# Fitting an antibody to a UPF0175 family protein

The site on this bacterial UPF0175 family protein mixes basic and acidic side chains with leucines and aromatic rings, spread over helices and loops. The chemical problem is to cover such a surface while repaying its polar groups for the water they lose.

Target sequence: MKTLTINIPDTVEADERELAMIVATRLYEQGRLSLGQAAEVAGLTKRTFAELLGSYNVSIFNFPASDLSKDVANA

Starting antibody Fv: VH: QVQLVQSGAEVKKPGASVKVSCKAFGYTFTSHQLHWVRQAPGQGLEWVGWITPRSGNTNYAQKFQGRVTMTRDTSISTAYMELSRLRSDDTAVYYCARPNILLDALDIWGQGTMVTVSS VL: DIQMTQSPSSVSASVGDRVTIACRASESIRDDLNWYQQRPGKAPQLLIYAADNLHSGVPSRFSGSGSGTDFTLTINSLQPEDFATYYCQQNYHASWTFGGGTKLEIK

The predicted pose of the binder on its target:
Amino acid sequence: MKTLTINIPDTVEADERELAMIVATRLYEQGRLSLGQAAEVAGLTKRTFAELLGSYNVSIFNFPASDLSKDVANA
Amino acid sequence: QVQLVQSGAEVKKPGASVKVSCKAFGYTFTSHQLHWVRQAPGQGLEWVGWITPRSGNTNYAQKFQGRVTMTRDTSISTAYMELSRLRSDDTAVYYCARPNILLDALDIWGQGTMVTVSS
Amino acid sequence: DIQMTQSPSSVSASVGDRVTIACRASESIRDDLNWYQQRPGKAPQLLIYAADNLHSGVPSRFSGSGSGTDFTLTINSLQPEDFATYYCQQNYHASWTFGGGTKLEIK
């Protein structure tokens, strides 16, 4: 387990939870973490992380929400 | 409907390389990881690795490090697995498979590509 | 890598029997374990995800249990179509691994 301590300028409008999500999402998308490991980094369950991953990627990485909805329907 | 369609069977000699393709249909290719799993005749399933199509990043099983290269062409929704320095024990059916993101499990599988390595 | 050990490697059973297949991980994988069924000549099919959740369309005679290192697949009242090979697979680590398989044969 690695712990990271970083200084973020106060002008960044993001709390620790949001920053952890950004790190987790990027490492997951890069294939460096499993889904469960990325969820742990974000402080979330695997299911919650996967649901938010779809929403987060749509706004930032143009991930179509419809593909996530298909996975939900098939679960 | 979501589907993965793989290239046809290959026969290779030891020392050669093989490149298997996997074309995705019915979903946005960059939305899911793509995994490769192989199975030697009469043997179990063996995970080879995955590729993240959006970034091109890969994660390979230790056994295949240095011999396997996974790539993709997002313009034609196609992933590739190349295995080099082939040996007879690389004879196997090679599957591509896609996970369902919420299940975190491989729910869509290609039909498999038989690769035979013989002298 | 996390080693996944299945037992038994094969089992002979009759239609109507109850069969239990074990899977053990070399370290804790929490509930990050999937089960696949593979009929001869076919690609594997997802059966159970997250240790104990049935995939859509899987008959209720299948059940999964366990967490940590010890997992079990149970088939109640075997049917002819259940004679296949079963694989467990962990997805806790970034490098996925499968168990060696359990072949279920008709007695």
């Amino acid at each position: 387990m690695k712990t990271l301590t970083i200084n973020i300028p106060d002008t960044v409008e993001a709390d620790e939870r949001e920053l952890a999500m950004i790190v987790a999402t990027r490492l997951y998308e890069q294939g460096r973490l499993s889904l469960g490991q990325a969820a742990e980094v974000a402080g979330l369950t695997k299911r919650t992380f996967a649901e938010l991953l779809g929403s987060y990627n749509v706004s930032i990485f143009n991930f179509p929400a419809s593909d996530l909805s298909k996975d939900v329907a098939n679960a | 409907q979501v589907q993965l369609v793989q290239s046809g069977a290959e026969v290779k000699k030891p020392g050669a390389s093989v490149k298997v393709s996997c074309k995705a249909f019915g979903y946005t290719f960059t939305s899911h990881q793509l995994h490769w799993v192989r199975q030697a005749p009469g043997q179990g399933l063996e995970w080879v690795g995955w590729i993240t199509p959006r970034s091109g990043n890969t994660n390979y099983a230790q056994k295949f490090q240095g011999r396997v290269t996974m790539t993709r062409d997002t313009s034609i929704s196609t992933a590739y697995m190349e295995l080099s320095r082939l040996r007879s024990d690389d004879t196997a059916v090679y599957y591509c498979a896609r996970p369902n993101i919420l299940l975190d499990a491989l729910d869509i599988w290609g039909q498999g590509t038989m690769v035979t390595v013989s002298s | 890598d996390i080693q996944m050990t299945q037992s038994p490697s094969s089992v002979s059973a009759s239609v109507g029997d109850r069969v239990t297949i074990a899977c053990r991980a070399s370290e804790s994988i929490r509930d990050d374990l999937n089960w696949y069924q593979q009929r001869p000549g076919k690609a594997p099919q997802l059966l159970i995800y997250a240790a104990d959740n049935l995939h859509s369309g899987v008959p209720s005679r299948f059940s999964g249990s366990g967490s940590g290192t010890d997992f079990t697949l149970t088939i109640n009242s075997l049917q002819p179509e259940d004679f296949a090979t079963y694989y467990c697979q962990q997805n806790y680590h970034a490098s996925w691994t499968f168990g060696g398989g359990t072949k279920l044969e008709i007695k």

HC and LC mark the binder's heavy and light chains, and residues with neither label belong to the target. Numbering runs sequentially along each chain, following no antibody scheme. All structures and outcomes are computed, not measured by experiment. Each mutant is made from the current lead, the best design so far, and compared with it.

## Mutant 1

Q: The starting design has no reliable pose to show its contacts. Arginine in place of HC Asp104, asparagine in place of LC Asp32 and glycine in place of LC Ser56: keep or toss?

A: Toss; predicted binding worsens. The mutant cannot be placed reliably either, so contacts offer no explanation.

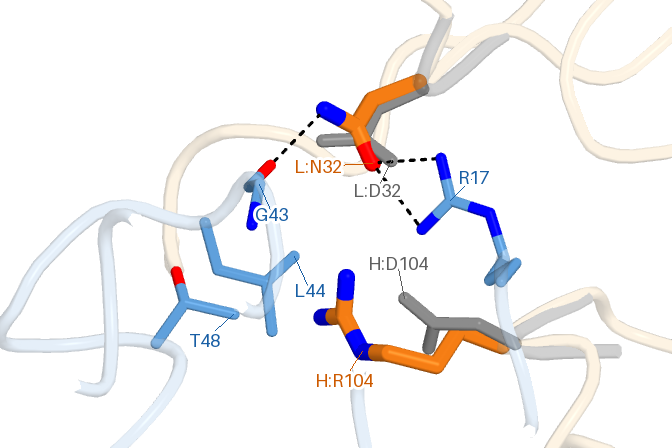
HC Arg104 and LC Asn32 (orange) appear with the old side chains (gray, overlaid on the new pose) and target Arg17, Leu44 and Thr48 (blue). These views use one predicted model apiece and draw its polar contacts as dashes; the text counts only contacts that most of the models share.

## Mutant 2

Q: True or false: aspartate in place of HC Asn57, a CDR-H2 residue whose contacts are unknown, would outperform the starting design.

A: True, by prediction, and this becomes the current lead. A pose emerges with the aspartate against Gln30. Its negative charge may suit a patch that includes Arg26.

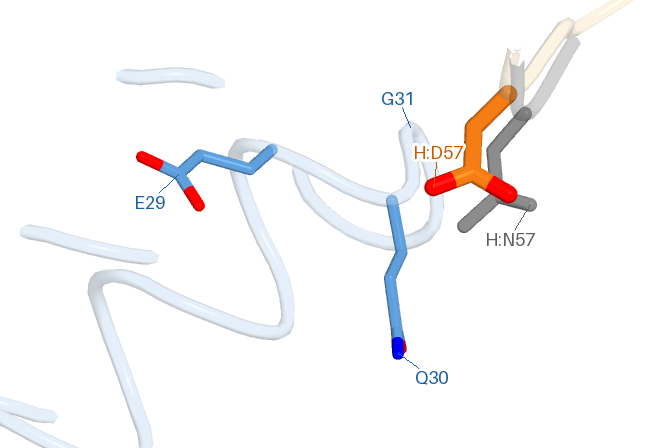
Aspartate in place of HC Asn57, with target Glu29, Gln30 and Gly31.

## Mutant 3

Q: HC Arg54 forms a salt bridge with Glu29, HC Ile101 touches Leu53 and Asp71, and LC His93 grazes Ser34 and Gln37. What happens to binding with leucine, histidine and threonine in their respective places?

A: Predicted binding stays about level, and the lead stands. The leucine meets Asn62, the histidine meets Phe63 and keeps a backbone hydrogen bond to Asp71, and the threonine stays peripheral. New packing may offset the lost bridge.

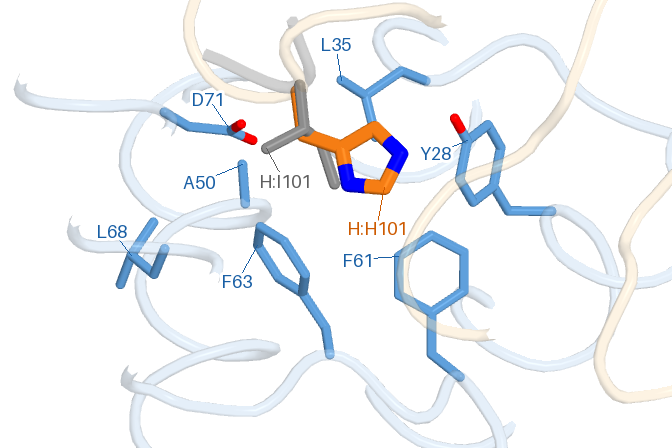
Histidine in place of HC Ile101, with target Phe61, Phe63 and Asp71.

## Mutant 4

Q: HC Asp104, in CDR-H3, lies against Leu35 and forms a salt bridge with Lys46. By your best estimate, does tyrosine in its place strengthen, weaken or preserve binding?

A: It weakens binding greatly, by the computed estimate, and no reliable pose remains. A bulky neutral ring presumably cannot replace the charge pair.

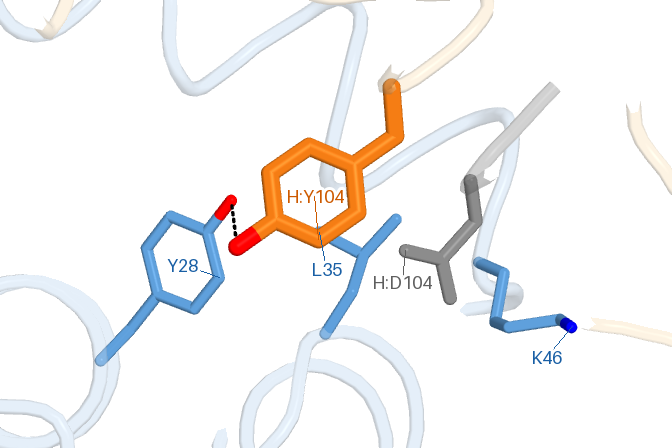
Tyrosine in place of HC Asp104, with target Tyr28, Leu35 and Lys46.

## Mutant 5

Q: HC Thr28 hydrogen-bonds to Asp67, and LC Asp32 pairs with Lys46. Do tyrosine in place of HC Thr28 and arginine in place of LC Asp32 push affinity up or down?

A: Far down, as modelled, and the pose becomes uncertain. Arginine plausibly repels Lys46, although the tyrosine may share the blame.

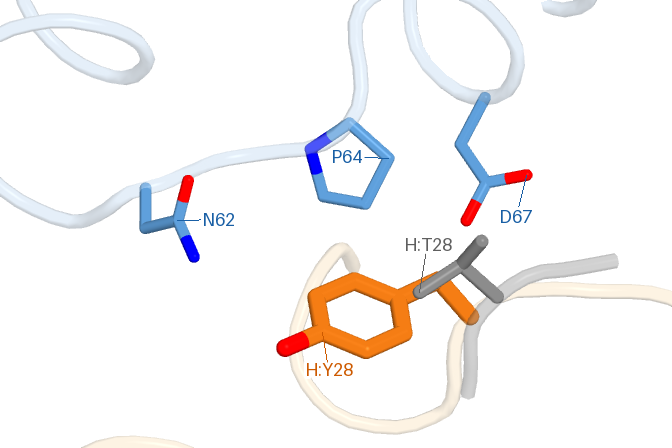
Tyrosine in place of HC Thr28, with target Asn62, Pro64 and Asp67.

## Mutant 6

Q: LC Arg30, in CDR-L1, forms a salt bridge with Glu40. Predict how tyrosine in its place shifts affinity.

A: Neither way; predicted affinity is about unchanged, and the lead stays. The tyrosine finds no lasting contact, which suggests that this bridge contributes little.

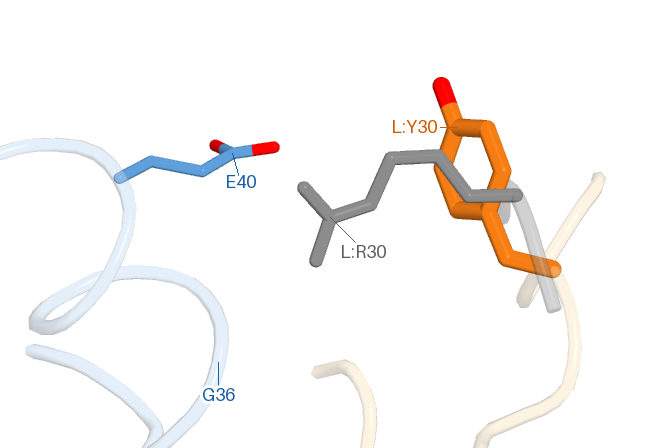
Tyrosine in place of LC Arg30, with target Gly36 and Glu40.

## Mutant 7

Q: HC Arg54, HC Arg98 and HC Asp104 pair with Glu29, Asp71 and Lys46, respectively. Asparagine, lysine and tyrosine in their places, in that order: keep or toss?

A: Toss; predicted binding worsens sharply, with no dependable pose. The tyrosine alone does similar damage in mutant 4, so the other two mutations cannot be judged.

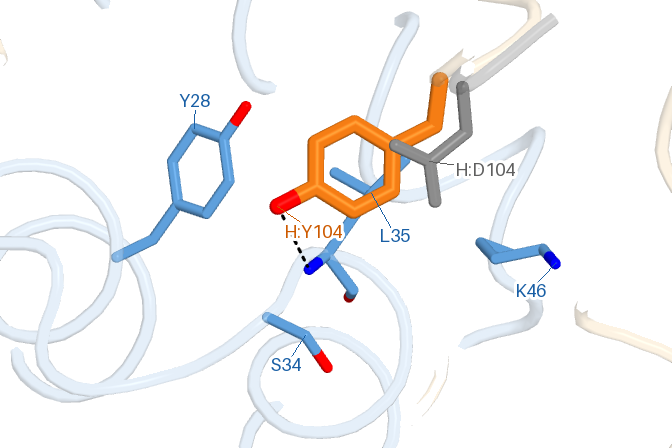
Tyrosine in place of HC Asp104, with target Tyr28, Ser34, Leu35 and Lys46.

## Mutant 8

Q: True or false: glycine in place of HC Asp104, the neighbor of Leu35 and Lys46, would outperform the current lead.

A: False; it is predicted to underperform badly and has no settled pose. Glycine adds no bulk, so crowding cannot explain every loss here. The missing carboxylate is the likelier common cause, though glycine may also loosen the loop.

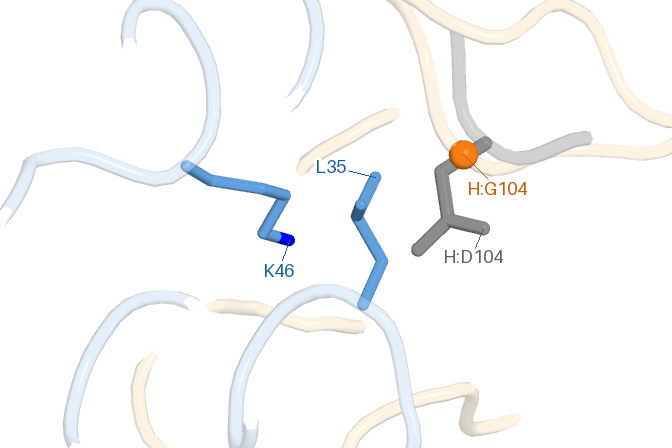
Glycine in place of HC Asp104, with target Leu35 and Lys46.

## Mutant 9

Q: HC Ser31 touches Phe63 and hydrogen-bonds to Asp67; HC Leu102 rests on Ala50, Glu51, Asp71 and Val72; HC Asp104 pairs with Lys46. What happens with tyrosine, methionine and tryptophan in their respective places?

A: Predicted binding deteriorates severely, leaving no trustworthy contacts. Losing the aspartate could account for this, whatever the other mutations do.

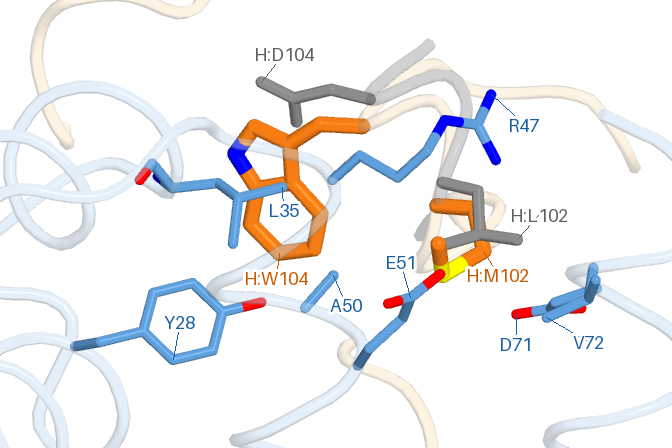
Methionine and tryptophan in place of HC Leu102 and HC Asp104, with target Leu35, Ala50, Glu51 and Val72.

## Mutant 10

Q: HC Gln33 hydrogen-bonds to Tyr28, HC Thr58 brushes Gln30, and LC Asp32 pairs with Lys46. Do leucine, isoleucine and glutamine in their respective places strengthen, weaken or preserve binding?

A: They roughly preserve it, as computed, and are not carried forward. The leucine lies against Tyr28, the isoleucine still brushes Gln30, and the glutamine hydrogen-bonds to Lys46. A neutral polar partner for Lys46 seems acceptable at this LC position.

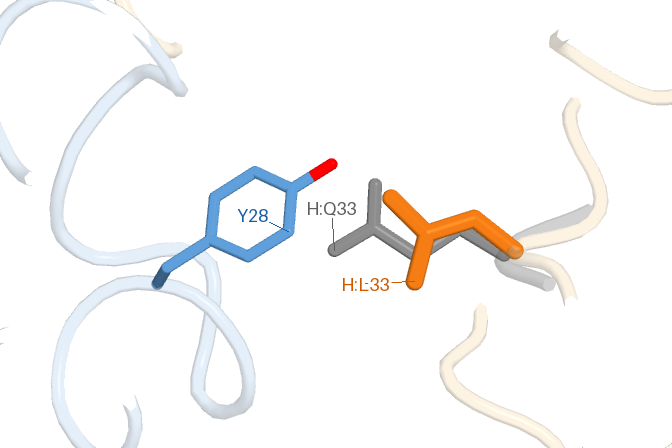
Leucine in place of HC Gln33, with target Tyr28 and the old binder overlaid on the new pose.

## Mutant 11

Q: HC Pro99, in CDR-H3, makes no consistent target contact. In your opinion, does glutamine in its place push affinity up or down?

A: Up, by prediction, giving a new lead. The glutamine hydrogen-bonds to Tyr28 and the pose shifts. The added bond may explain the gain, as may freeing the backbone from proline's ring.

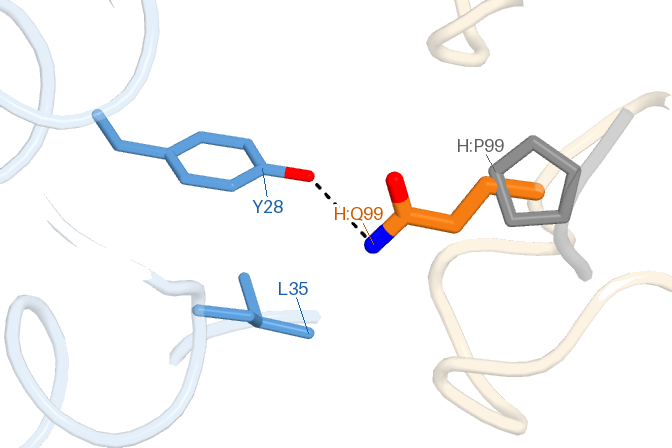
Glutamine in place of HC Pro99, with target Tyr28 and Leu35.

## Mutant 12

Q: HC Asp57 now forms a salt bridge with Arg26 besides touching Gln30. Predict how threonine in its place shifts affinity.

A: Downward; expected affinity drops. Threonine keeps the Gln30 contact and hydrogen-bonds to the Glu29 backbone, which apparently does not repay the lost charge pair.

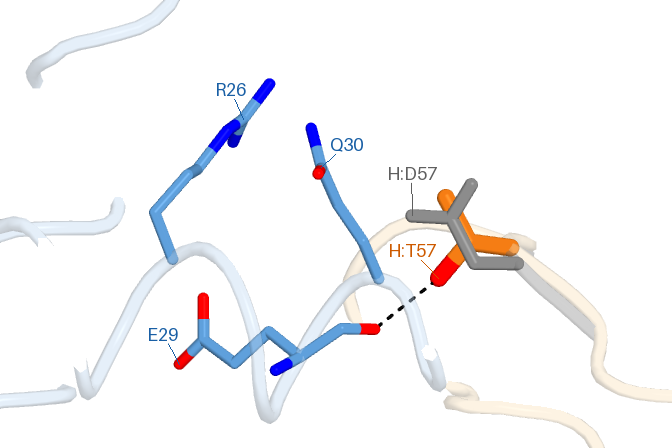
Threonine in place of HC Asp57, with target Arg26, Glu29 and Gln30.

## Mutant 13

Q: HC Thr52 hydrogen-bonds to the Glu29 backbone, HC Arg54 now touches target Asn57, and HC Asp104 pairs with Lys46. Asparagine, leucine and tryptophan in their respective places: keep or toss?

A: Toss; modelled binding is far worse, without a credible pose. The lost aspartate is again the main suspect, though removing the threonine could add to the damage.

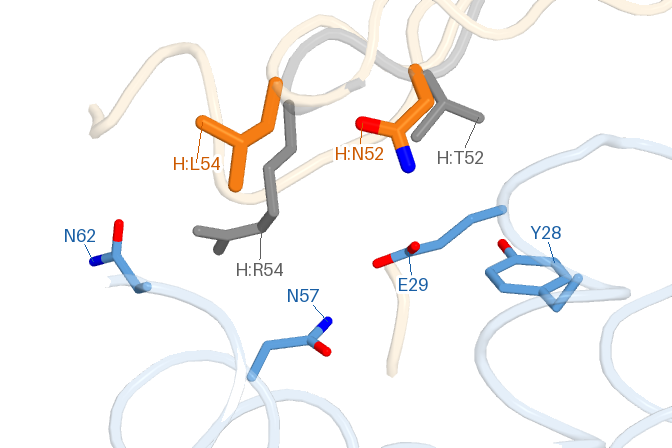
Asparagine and leucine in place of HC Thr52 and HC Arg54, overlaid on the earlier pose with target Tyr28, Glu29, Asn57 and Asn62.

## Mutant 14

Q: HC Ser55, in CDR-H2, only skims Arg26 and Glu29. True or false: tyrosine in its place would outperform the current lead.

A: False; it is predicted to underperform. The ring does settle against Glu29, so the contacts leave the loss unexplained. Its bulk may disturb neighboring polar pairs.

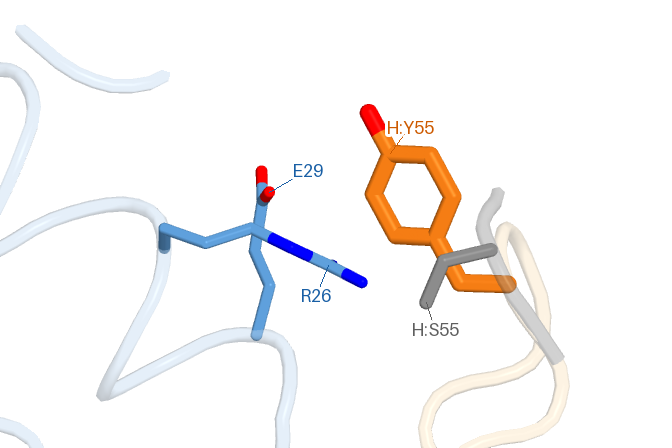
Tyrosine in place of HC Ser55, with target Arg26 and Glu29.

## Mutant 15

Q: HC Ser55 skims Arg26 and Glu29, while LC Arg30 pairs with Glu40. What happens with threonine in place of HC Ser55 and lysine in place of LC Arg30?

A: Predicted binding improves, and both mutations enter the lead. Each new residue keeps its predecessor's contacts, so the gain has no evident cause and neither can take sole credit.

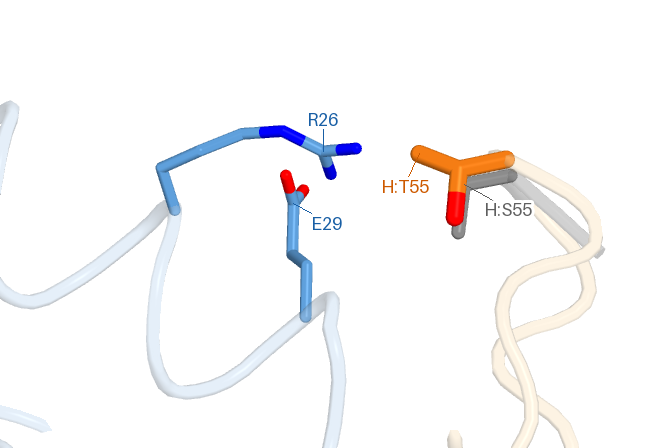
Threonine in place of HC Ser55, with target Arg26 and Glu29.

## Mutant 16

Q: HC His32 has no stable contact, HC Asp57 pairs with Arg26 and touches Glu29 and Gln30, and LC His93 grazes Ser34 and Gln37. Do glutamine, glutamate and tyrosine in their respective places strengthen, weaken or preserve binding?

A: They strengthen it, by the computed estimate, and all three join the lead. Their contacts are unchanged. The longer glutamate might reach Arg26 more comfortably, but no mutant isolates it.

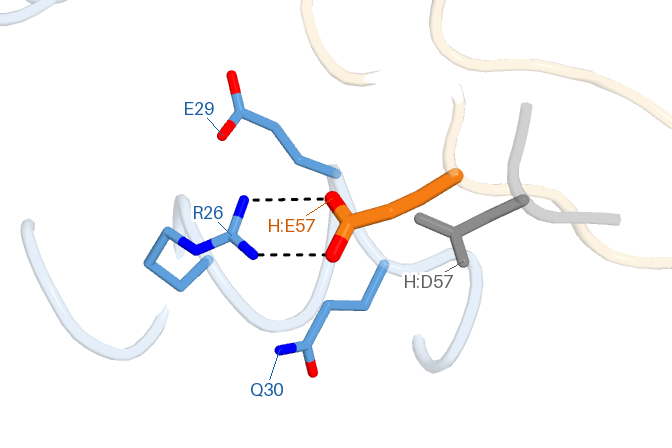
Glutamate in place of HC Asp57, with target Arg26, Glu29 and Gln30.

## Mutant 17

Q: LC Tyr92, in CDR-L3, hydrogen-bonds through its backbone to Ser34. Does glutamine in its place push affinity up or down?

A: Neither, it seems from the prediction, so the lead stands. The bond survives, probably because it does not depend on the side chain.

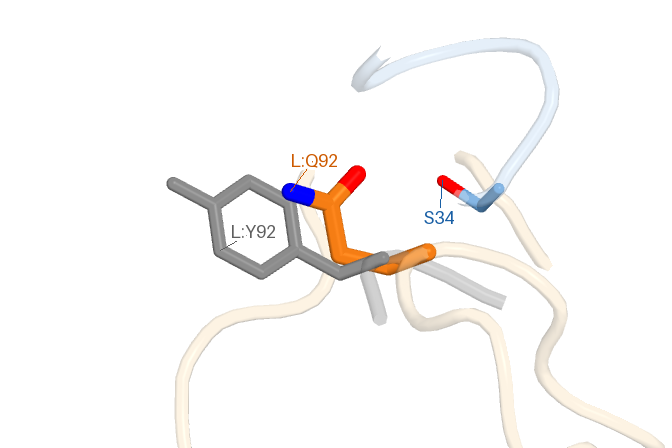
Glutamine in place of LC Tyr92, with target Ser34.

## Mutant 18

Q: HC Glu57 pairs with Arg26, and HC Gln99 hydrogen-bonds to Tyr28. Predict how tyrosine in place of HC Glu57 and phenylalanine in place of HC Gln99 shift affinity.

A: Steeply downward, as modelled. The tyrosine offers Arg26 only a hydrogen bond, and the phenylalanine scarcely reaches Tyr28 and Leu35. HC Gln33 and HC Trp50 lose their packing against Tyr28, and HC Thr52 loses its bond to the Glu29 backbone. A new hydrogen bond from HC Gln33 to Tyr28 and a bridge from LC Lys30 to Glu40 apparently cannot compensate. Either mutation, or both, could be responsible.

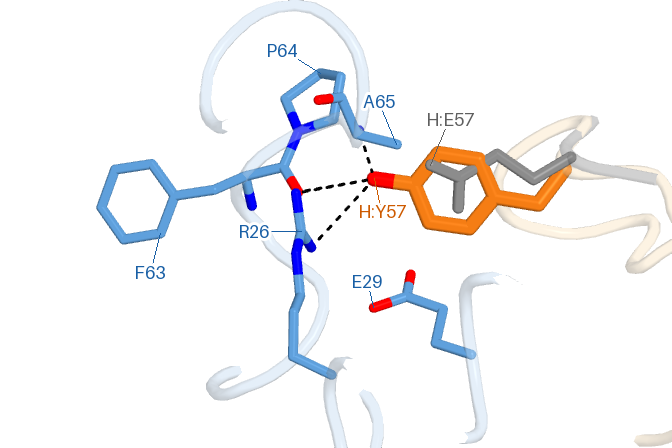
Tyrosine in place of HC Glu57, with target Arg26, Glu29 and Phe63 and the old binder overlaid on the new pose.

## What the target wants

The best design is mutant 16, which is predicted to bind far better than the start, with moderate confidence in its interface. It carries HC Gln32, HC Thr55, HC Glu57, HC Gln99, LC Lys30 and LC Tyr93.

Final sequence: VH: QVQLVQSGAEVKKPGASVKVSCKAFGYTFTSQQLHWVRQAPGQGLEWVGWITPRTGETNYAQKFQGRVTMTRDTSISTAYMELSRLRSDDTAVYYCARQNILLDALDIWGQGTMVTVSS VL: DIQMTQSPSSVSASVGDRVTIACRASESIKDDLNWYQQRPGKAPQLLIYAADNLHSGVPSRFSGSGSGTDFTLTINSLQPEDFATYYCQQNYYASWTFGGGTKLEIK

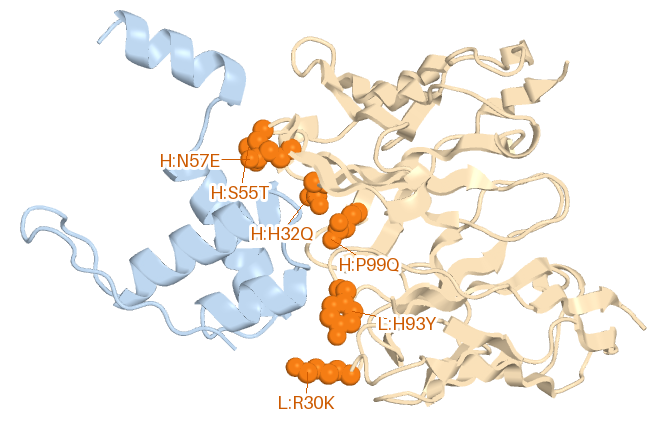
The final complex shows the target in pale blue, the binder in pale orange and side chains that differ from the start as orange spheres.

The predictions favor acids facing two of the target's basic residues. HC Asp104 pairs with Lys46, supported by LC Asp32, where glutamine also seems tolerable. Glutamate or aspartate at HC position 57 pairs with Arg26.

They also favor a hydrogen-bonding side chain, HC Gln99, at Tyr28, whose ring is flanked by HC Gln33 and HC Trp50. In the final model, HC Thr52 and HC Asn59 bond to the target's backbone and LC Tyr92 to Ser34. HC Leu102 covers Ala50 and Glu51, and LC Ala94 meets Leu33. The bridges from HC Arg54 to Glu29 and from LC position 30 to Glu40 appear more dispensable.

The predictions argue against replacing HC Asp104, removing the charge at HC position 57, or putting a large ring at HC position 55. Less directly, since these mutations come with others, they discourage a positive charge at LC position 32 and a nonpolar ring at HC position 99.